# Designing an antibody Fv against a DUF1266 domain-containing protein

The target, a DUF1266 domain-containing protein from Bacteroidota: MLKELKSNSESYIVTCKQLWEAKIEPFEYLDYKPELQKKLEGIALNHKNQNRLSDFYQYLQEGQYWINLWTAYFLLEVFELKESDKLLGLNNEAGIIDFCFETVERNQPYLKKIIAKSNCEKWIKKKNDIQH

The starting Fv, numbered sequentially along each chain: VH: QVQLQESGGDLVKPGGSLRLSCAASGFTFKVFKMNWVRQAPGKGLEWLSSIFLDDILRNYADSVKGRFTISRDNAKNSLYLQMNSLRAEDTAVYYCARLVVGPFTVGPFDYWGQGTLVTVSS VL: QSALTQPPSASGSPGQSVTISCTGTSSDVEDLMFLSWYQQHPGKAPKLMIYEVSKRASGVPDRFSGSKSGNTASLTVSGLQAEDEADYFCSSWDPGNPYVFGGGTKLTVL

A model of the two together, with the target as the first chain:
Amino acid sequence: MLKELKSNSESYIVTCKQLWEAKIEPFEYLDYKPELQKKLEGIALNHKNQNRLSDFYQYLQEGQYWINLWTAYFLLEVFELKESDKLLGLNNEAGIIDFCFETVERNQPYLKKIIAKSNCEKWIKKKNDIQH
Amino acid sequence: QVQLQESGGDLVKPGGSLRLSCAASGFTFKVFKMNWVRQAPGKGLEWLSSIFLDDILRNYADSVKGRFTISRDNAKNSLYLQMNSLRAEDTAVYYCARLVVGPFTVGPFDYWGQGTLVTVSS
Amino acid sequence: QSALTQPPSASGSPGQSVTISCTGTSSDVEDLMFLSWYQQHPGKAPKLMIYEVSKRASGVPDRFSGSKSGNTASLTVSGLQAEDEADYFCSSWDPGNPYVFGGGTKLTVL
Repeated sequence: MLKELKSNSESYIVTCKQLWEAKIEPFEYLDYKPELQKKLEGIALNHKNQNRLSDFYQYLQEGQYWINLWTAYFLLEVFELKESDKLLGLNNEAGIIDFCFETVERNQPYLKKIIAKSNCEKWIKKKNDIQH
Repeated sequence: QVQLQESGGDLVKPGGSLRLSCAASGFTFKVFKMNWVRQAPGKGLEWLSSIFLDDILRNYADSVKGRFTISRDNAKNSLYLQMNSLRAEDTAVYYCARLVVGPFTVGPFDYWGQGTLVTVSS
Repeated sequence: QSALTQPPSASGSPGQSVTISCTGTSSDVEDLMFLSWYQQHPGKAPKLMIYEVSKRASGVPDRFSGSKSGNTASLTVSGLQAEDEADYFCSSWDPGNPYVFGGGTKLTVL
């Protein structure tokens, strides 16, 4: 049985909303990271360190506030995923790695900031080169 | 198969209260954002409220903010809408709705219930 | 503002083509991100027909097509049939806004 966050101050979803309200997009800041983005990364790291992968990948199903895009990024950057890892409890049991890449690729054109689009495109290419 | 079934619509007087329910089946309810949408007779669709999967973040349309409260019971696969201070303009069919699943989740409401009618009249 | 404007009515004879427009009126609507079309028969729940501007939902015949030009999306119903008589709503959303619906277009088959 997996625990869920119940506090507003500890909510991954609320933190994504705050980033949206601050006009901070995924991939905008890859080197110097704003404090609110560091907070979001900390929540993702807590999931990894507590072995709560299945709780965390459920966020892939929500597009509002770029929750799905932030989640795909952290799954690929923070979690040590294997090709055998699957999205259990979602409709199609897709491989997590492939689902995350498709999520990023499909949504990259809809990022509004030029720097976020450019950083995302470069990040996709680097990740594809490493995987291949 | 995904199924959504609303219930609890009734005739109420202005200023009254009513609680709507939506029973869900065929999917893992607790991991989805759930929504209420209404349609006044002969009118268009109006999004009212969303409740996110963490059961913390809840959004409301300005027309209902402060009067309506969305909630969920994940153990019962159920979504609720508590409606207080009802007005004649709240007369509508109320639908619960869920988004399409997948990395291409771009159709916001592919799964709808049949709706439940709320009538607010003296 | 994220308003979506549709004509209140449209009509055509069986076998003809009819196009229903959906026009955005705010700066965000030029993108028309994640625009969808719904069909609603009287007394029924809405049914998703088109998503992402031009992709047909499962089971929707190819005589329903969607397109976009500038800040205007279009639903075209070709080979018009009696059962196509319904209300048609466009809807848009993006990561920052609540879901927005157009006012609807009543399609009459003559």

Every structure and binding outcome here is a computational prediction, not a measurement.

## The VH loops and their neighbors

VH Ile56 rests against target Lys6 and Ser7, while VH Val101 grazes Gln61 and Asn91. Does VH p.Ile56Glu + p.Val101Asp bring stronger predicted binding than the starting design?

No, predicted binding weakens, and the start remains the incumbent. Asp101 hydrogen-bonds to the target's Asn91 backbone, but Glu56 finds no steady partner. The pose shifts, costing VH Leu53 its contacts with target Ile13 and Tyr59, which may outweigh the new bond.

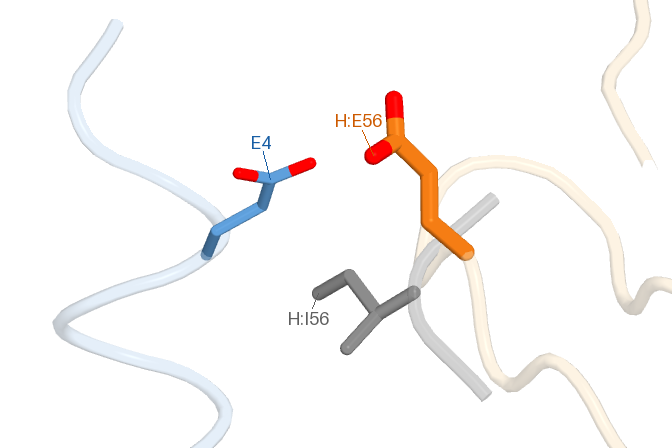
VH p.Ile56Glu and target Glu4, with the old binder overlaid on the new pose, the old side chain gray, the new orange and the target blue. Only one of the repeated predictions is pictured each time, with dashes for its possible hydrogen bonds; a bond that most other predictions lack is treated as absent in the text.

VH Leu53 touches target Ile13, Gln58 and Tyr59; VH Leu57 touches Ile13, Lys17 and Tyr65. I'm curious: would VH p.Leu53Pro + p.Leu57Phe hold the target more firmly in the model?

Yes, the model has it bound more firmly, making this the incumbent. Pro53 keeps only target Gln58, and Phe57 only Ile13. However, the pose shifts: VH Val31 reaches target Gly89 and Leu90, and VH Lys33 gains a backbone hydrogen bond to Gln61. This reseating may explain the gain.

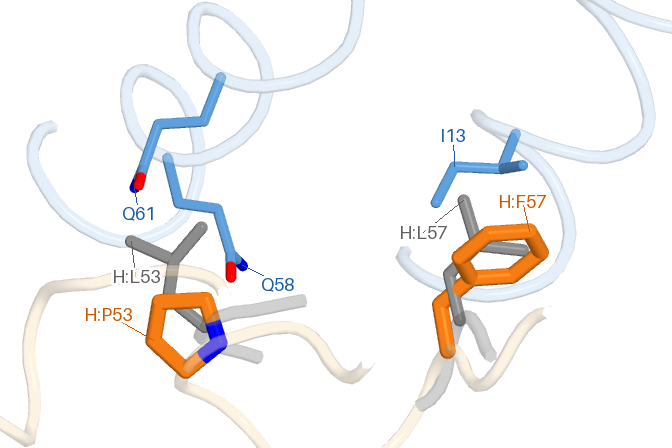
VH p.Leu53Pro + p.Leu57Phe with target Ile13, Gln58 and Gln61, the old binder overlaid on the new pose.

VH Phe32 now lies against target Leu90, and VL Pro98 against Gln64. Is VH p.Phe32Leu + VL p.Pro98Ser a predicted upgrade?

No, it is a predicted downgrade. Leu32 still meets target Leu90, but Ser98 only brushes Gln64, and VL Tyr99 loses its hydrogen bond to Glu62. A smaller hydrophobic side chain or a looser CDR-L3 could be responsible.

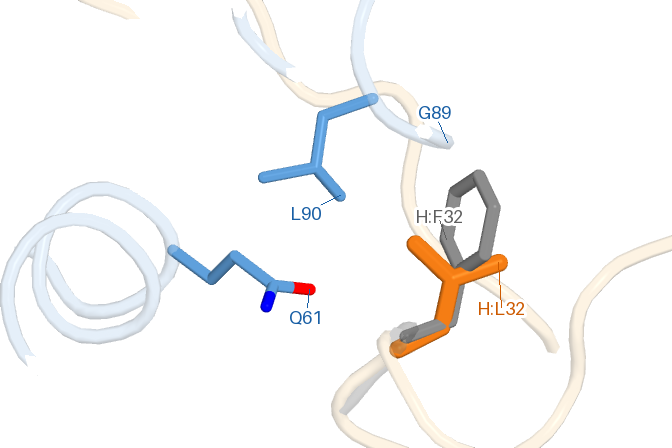
VH p.Phe32Leu with target Gln61, Gly89 and Leu90.

Besides VH Phe32 on target Leu90, VH Asp54 hydrogen-bonds to Ser9 and Gln58, and VL Glu52 forms a salt bridge with Arg106. VL Pro95 nestles against target Trp20 and Trp66, with a backbone hydrogen bond to Tyr65. Does VH p.Phe32Leu + VH p.Asp54Asn + VL p.Glu52Ser + VL p.Pro95Thr strengthen computed binding?

No, computed binding weakens. Leu32 keeps its contact, and Thr95 retains the backbone bond and target Trp66 while hydrogen-bonding to Trp20. But Asn54 merely skims target Asp55, and Ser52 has no steady partner. The lost polar links plausibly contribute.

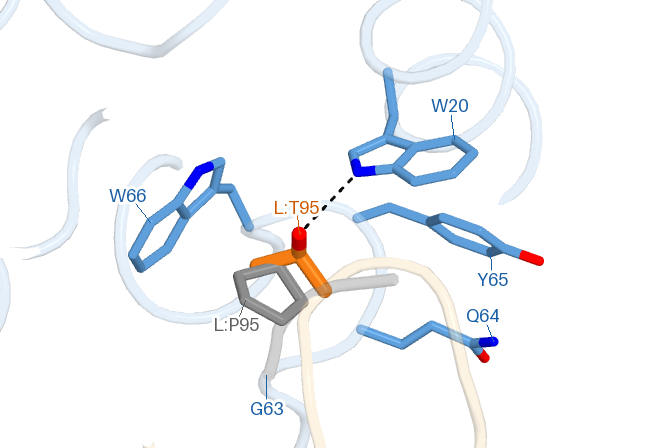
VL p.Pro95Thr with target Trp20, Gly63, Gln64, Tyr65 and Trp66.

In VH, Phe32 touches target Leu90; Phe52 touches Ile13, Gln58, Tyr59 and Glu62; Val100 has no steady contact; and Pro103 meets Phe99 and Glu102 and hydrogen-bonds to Thr103. Would VH p.Phe32Tyr + p.Phe52Leu + p.Val100Phe + p.Pro103Lys leave the target more firmly bound in the prediction?

Yes, the predicted hold is firmer, and all four mutations enter the incumbent. Tyr32 keeps target Leu90 and adds a hydrogen bond to the Asn91 backbone, while Leu52 settles against Gln61 and Glu62. Phe100 has no steady contact, and Lys103 only grazes target Ala94 and Phe99. The tyrosine hydroxyl is an attractive explanation, but no mutation is isolated.

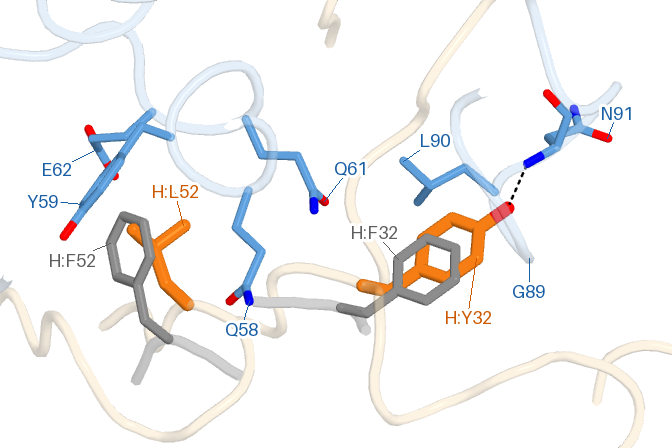
VH p.Phe52Leu + p.Phe32Tyr with target Gln58, Tyr59, Gln61, Glu62, Gly89, Leu90 and Asn91.

## Aromatic contacts and the VL loops

VH Phe57 sits against target Ile13 and Glu62, and VH Phe104 against Glu102. Is VH p.Phe57Tyr + p.Phe104Tyr an upgrade in predicted binding?

No, it is predicted to be a sideways move, so the incumbent stays. Both rings keep their partners; Tyr57 adds a hydrogen bond to target Gln64, and Tyr104 reaches Asp98. Contacts lost by VH Leu52 and Ile56 may offset these additions.

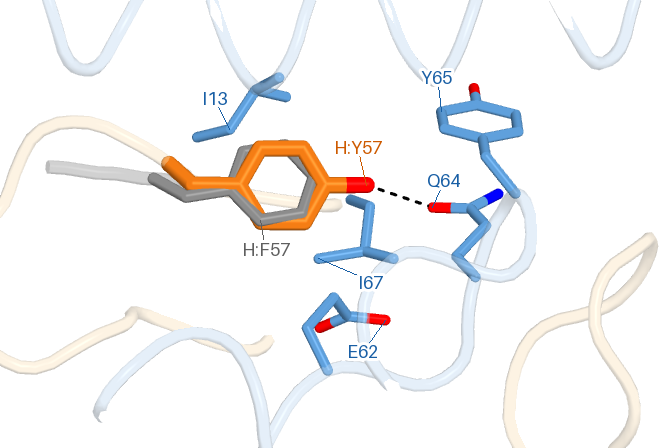
VH p.Phe57Tyr with target Ile13, Glu62, Gln64, Tyr65 and Ile67.

VH Val31 touches target Gly89 and Leu90, with a backbone hydrogen bond to Gln61, and VH Phe57 covers Ile13 and Glu62. VL Phe34 meets target Arg106 and Asn107, and VL Pro95 sits among Trp20, Tyr65 and Trp66. Does VH p.Val31Leu + VH p.Phe57Asn + VL p.Phe34Leu + VL p.Pro95Asp strengthen modelled binding?

No, modelled binding weakens. Leu31 loses target Leu90, Asn57 trades Glu62 for a hydrogen bond to Ser9, and Leu34 disengages. Asp95 loses the backbone bond to target Tyr65 and only skims Trp20 and Lys112. A carboxylate probably suits this aromatic patch poorly, though the losses are widespread.

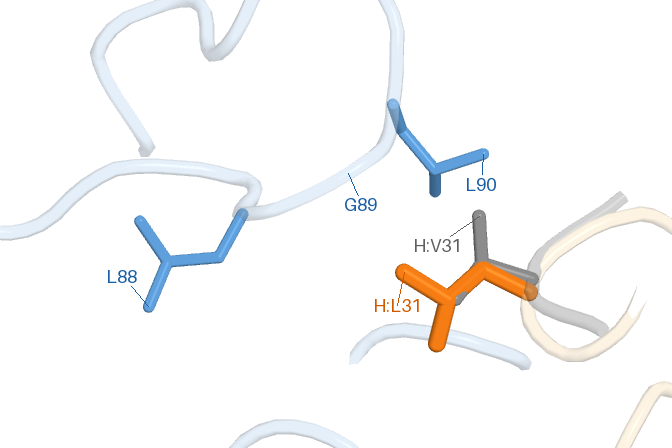
VH p.Val31Leu with target Leu88, Gly89 and Leu90.

VH Ile56 touches target Ser9 and Tyr59, while VL Met33 spans Trp66 and Tyr110. I wonder whether VH p.Ile56Ser + VL p.Met33Asn tightens the predicted grip?

No, the predicted grip is about as firm. Ser56 keeps target Ser9, and Asn33 touches and hydrogen-bonds to Tyr110. VL Asp31 loses its salt bridge to target Lys112. Neither mutated position seems to need hydrophobic bulk.

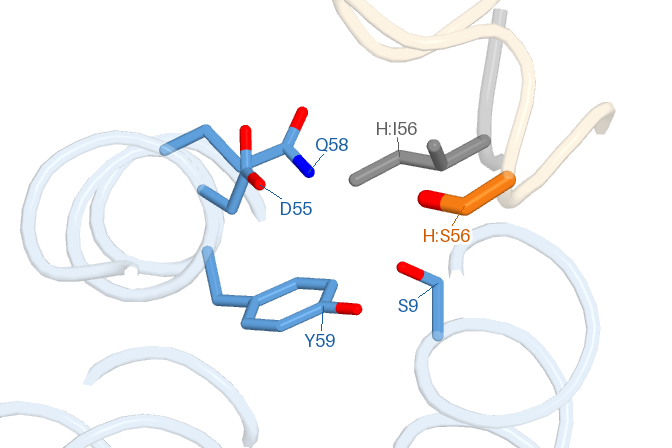
VH p.Ile56Ser with target Ser9, Asp55, Gln58 and Tyr59.

VH Gly102 brushes target Phe99, and VH Phe104 leans on Glu102. Is VH p.Gly102Ser + p.Phe104Tyr a computed upgrade?

No, it computes as a sideways move. Ser102 only grazes target Asn91 and Phe99, and Tyr104 stays on Glu102. Neither hydroxyl gains a hydrogen bond to the target, which may be why little changes.

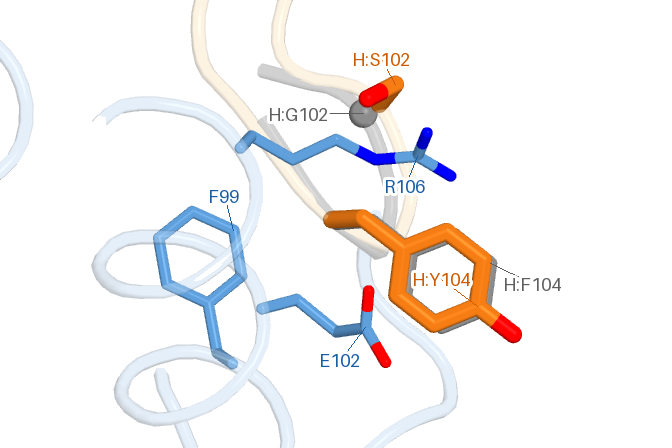
VH p.Phe104Tyr + p.Gly102Ser with target Phe99, Glu102 and Arg106.

VH Pro53 touches target Gln58, and VL Asp31 touches Tyr110 and pairs with Lys112. VL Phe34 meets target Arg106 and Asn107, and VL Pro95 occupies the Trp20, Tyr65 and Trp66 patch. Does VH p.Pro53Tyr + VL p.Asp31Ile + VL p.Phe34Ile + VL p.Pro95Tyr strengthen predicted binding?

No, predicted binding weakens. Tyr53 gains hydrogen bonds to target Arg52 and Asp55, and Tyr95 one to Asn107, but both isoleucines lose steady contact. The tyrosines' extra reach apparently cannot compensate, or their bulk disturbs the fit.

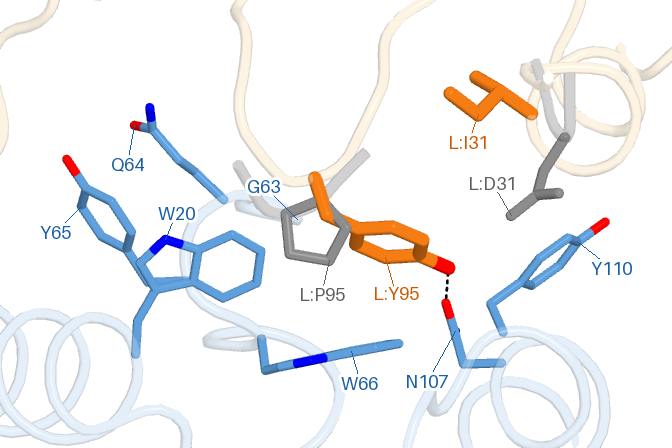
VL p.Pro95Tyr + p.Asp31Ile with target Trp20, Gly63, Gln64, Tyr65, Trp66, Asn107 and Tyr110.

## CDR-L1 and CDR-H2, with neighboring loops

VL Asp31 and Met33 share target Tyr110, with Asp31 also bridging to Lys112 and Met33 reaching Trp66. Would VL p.Asp31Tyr + p.Met33Pro secure the target more firmly in the model?

No, the modelled hold is about the same. Both new residues touch target Tyr110, and Tyr31 lies against Lys112. The salt bridge and methionine's reach to target Trp66 both appear dispensable.

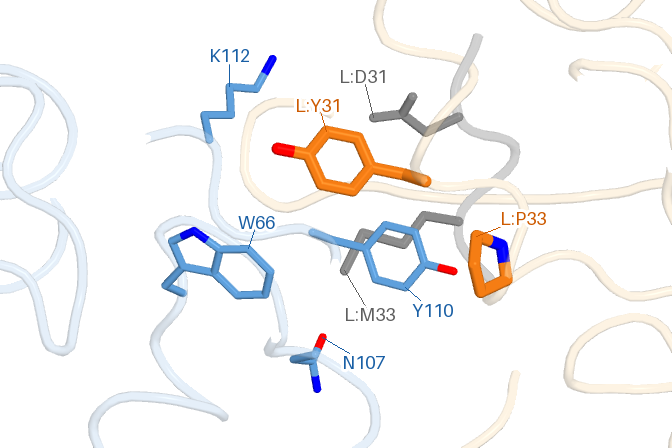
VL p.Asp31Tyr + p.Met33Pro with target Trp66, Asn107, Tyr110 and Lys112.

The incumbent still has VH Ile56 on target Ser9 and Tyr59, and VL Met33 on Trp66 and Tyr110. Is VH p.Ile56Ser + VL p.Met33Pro a predicted upgrade?

No, the prediction is another sideways move. Ser56 makes only glancing contacts, and Pro33 keeps target Tyr110. VH Asp54 picks up target Gln58 as VH Leu52 loses Gln61 and Glu62, perhaps an even trade.

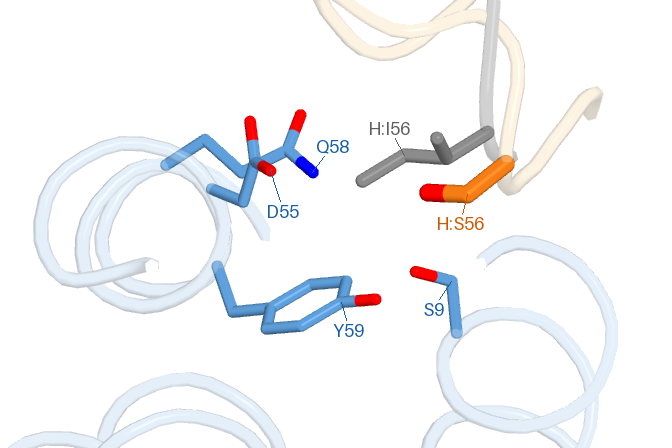
VH p.Ile56Ser with target Ser9, Asp55, Gln58 and Tyr59.

VH Phe104 touches target Glu102, and VL Asp31 engages Tyr110 and Lys112. Does VH p.Phe104Tyr + VL p.Asp31Tyr strengthen computed binding?

No, computed binding roughly matches the incumbent's. Tyr104 adds target Asp98, while Tyr31 keeps only Tyr110. Either ring seems adequate at VH 104, and the salt bridge again looks optional.

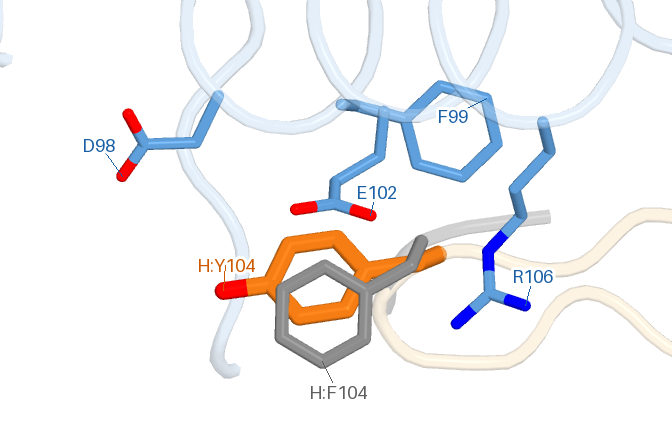
VH p.Phe104Tyr with target Asp98, Phe99, Glu102 and Arg106.

VH Tyr32 holds target Leu90 and the Asn91 backbone, and VH Ile56 touches Ser9 and Tyr59. I'm curious whether VH p.Tyr32Arg + p.Ile56Arg gives a firmer predicted hold?

No, it is predicted to be about as firm. Arg32 only brushes target Gln61, Gly89 and Leu90, and Arg56 has no steady partner. A new backbone hydrogen bond from VH Gly102 to target Asn91 may compensate. Tyr32 is therefore not indispensable in the model.

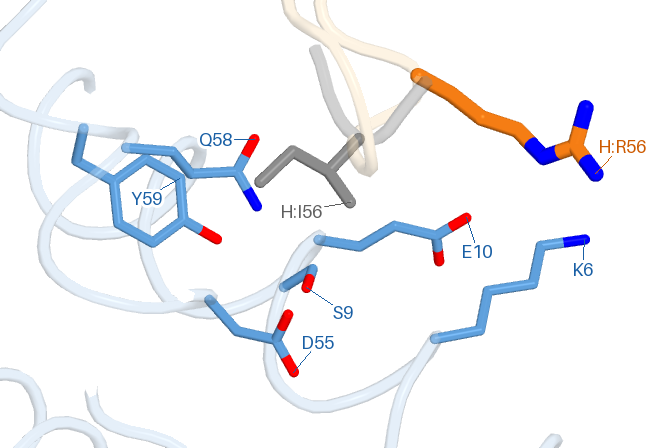
VH p.Ile56Arg with target Lys6, Ser9, Glu10, Asp55, Gln58 and Tyr59.

VH Asp54 sits near the like-charged target Asp55, while VH Ile56 meets Ser9 and Tyr59. Is VH p.Asp54Ser + p.Ile56Ser a modelled upgrade?

No, the model shows a sideways move. The charge clash disappears and both serines hydrogen-bond to target Gln58. The repulsion may have been mild, or the lost isoleucine packing may cancel the benefit.

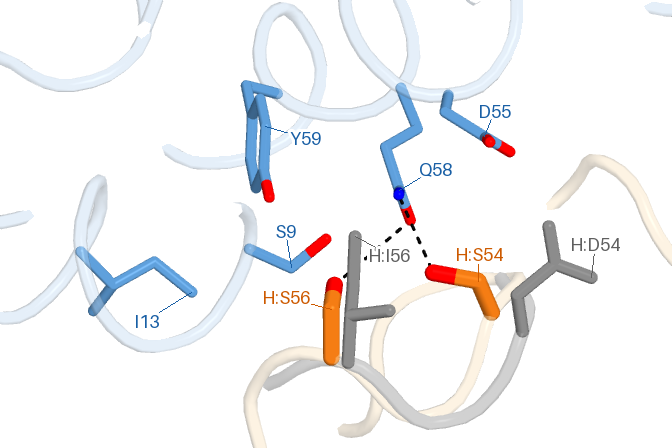
VH p.Ile56Ser + p.Asp54Ser with target Ser9, Ile13, Asp55, Gln58 and Tyr59.

## Around the target's tryptophans

VL Asp31 engages target Tyr110 and Lys112, and VL Gly96 skims Trp20 and Gln64. Does VL p.Asp31Lys + p.Gly96Ser strengthen predicted binding?

No, predicted binding stays about level. Lys31 loses steady contact, while Ser96 settles against target Trp20. Tolerance of even a charge reversal suggests that VL 31 contributes little.

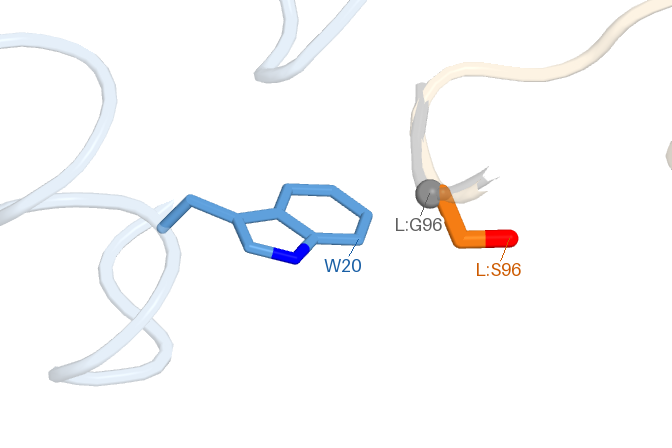
VL p.Gly96Ser with target Trp20.

VH Tyr32 holds target Leu90 and Asn91, VH Phe57 covers Ile13 and Glu62, and VH Thr105 grazes Phe99. VL Pro95 rests among target Trp20, Tyr65 and Trp66. Would VH p.Tyr32Asn + VH p.Phe57Lys + VH p.Thr105Val + VL p.Pro95Val hold the target more firmly in the model?

No, the modelled hold is less firm. Asn32 makes only glancing contacts, yet Lys57 adds target Ile67 and a hydrogen bond to Gln64, Val105 reaches Arg106, and Val95 preserves proline's contacts. The contacts do not readily explain the decline; lost rings or lost proline rigidity might.

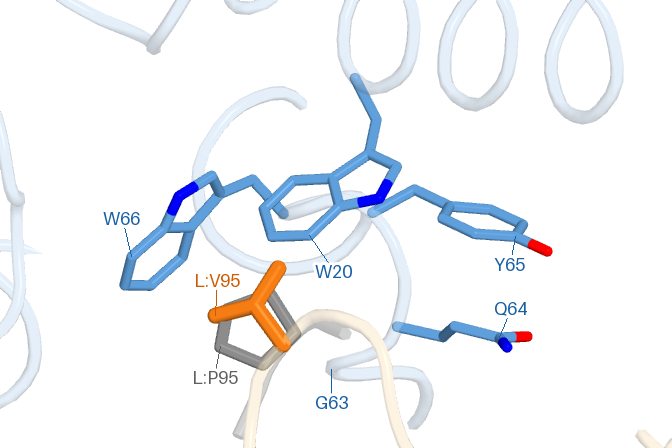
VL p.Pro95Val with target Trp20, Gly63, Gln64, Tyr65 and Trp66.

## What the target wants from a binder

The best design carries VH p.Phe32Tyr + p.Phe52Leu + p.Leu53Pro + p.Leu57Phe + p.Val100Phe + p.Pro103Lys, with VL unchanged. It is predicted to bind far better than the start, through a confidently modelled interface.

Its sequence: VH: QVQLQESGGDLVKPGGSLRLSCAASGFTFKVYKMNWVRQAPGKGLEWLSSILPDDIFRNYADSVKGRFTISRDNAKNSLYLQMNSLRAEDTAVYYCARLFVGKFTVGPFDYWGQGTLVTVSS VL: QSALTQPPSASGSPGQSVTISCTGTSSDVEDLMFLSWYQQHPGKAPKLMIYEVSKRASGVPDRFSGSKSGNTASLTVSGLQAEDEADYFCSSWDPGNPYVFGGGTKLTVL

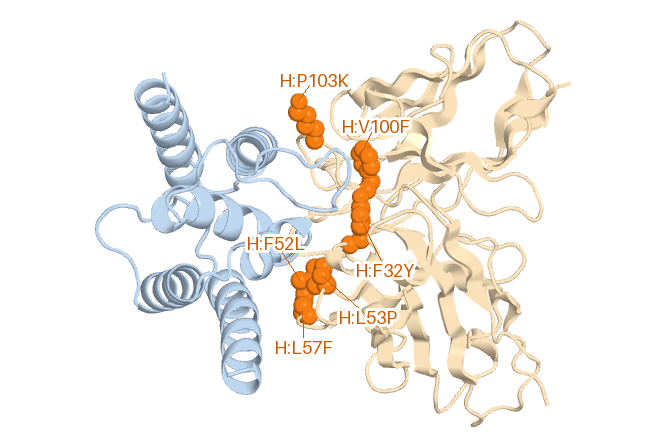
The final complex, with the target pale blue, the binder pale orange and side chains differing from the start as orange spheres.

The predictions favor a VH centered on target Gln61 and Glu62. VH Lys33 supplies a positive charge for Glu62, while hydrophobic VH Leu52, Leu99, Val101 and Val106 surround Gln61. Nearby, they favor VH Val31 and Tyr32 against target Leu90, compact VH Pro53 against Gln58, and an aromatic ring at VH 57 over Ile13.

In VL, they favor Pro95 in the target's Trp20, Tyr65 and Trp66 patch, with Phe34 and acidic Glu52 at Arg106. Every design replacing these three VL residues fares worse, as do those with leucine or asparagine at VH 32, aspartate at VH 101, or asparagine or lysine at VH 57. Such changes are best avoided, although each comes with other mutations and none is individually proven harmful.

VH 54, VH 56, VL 31 and VL 33 accept varied chemistry, and VH 104 takes phenylalanine or tyrosine. Extra hydrogen bonds at these tolerant positions bring no clear predicted gain.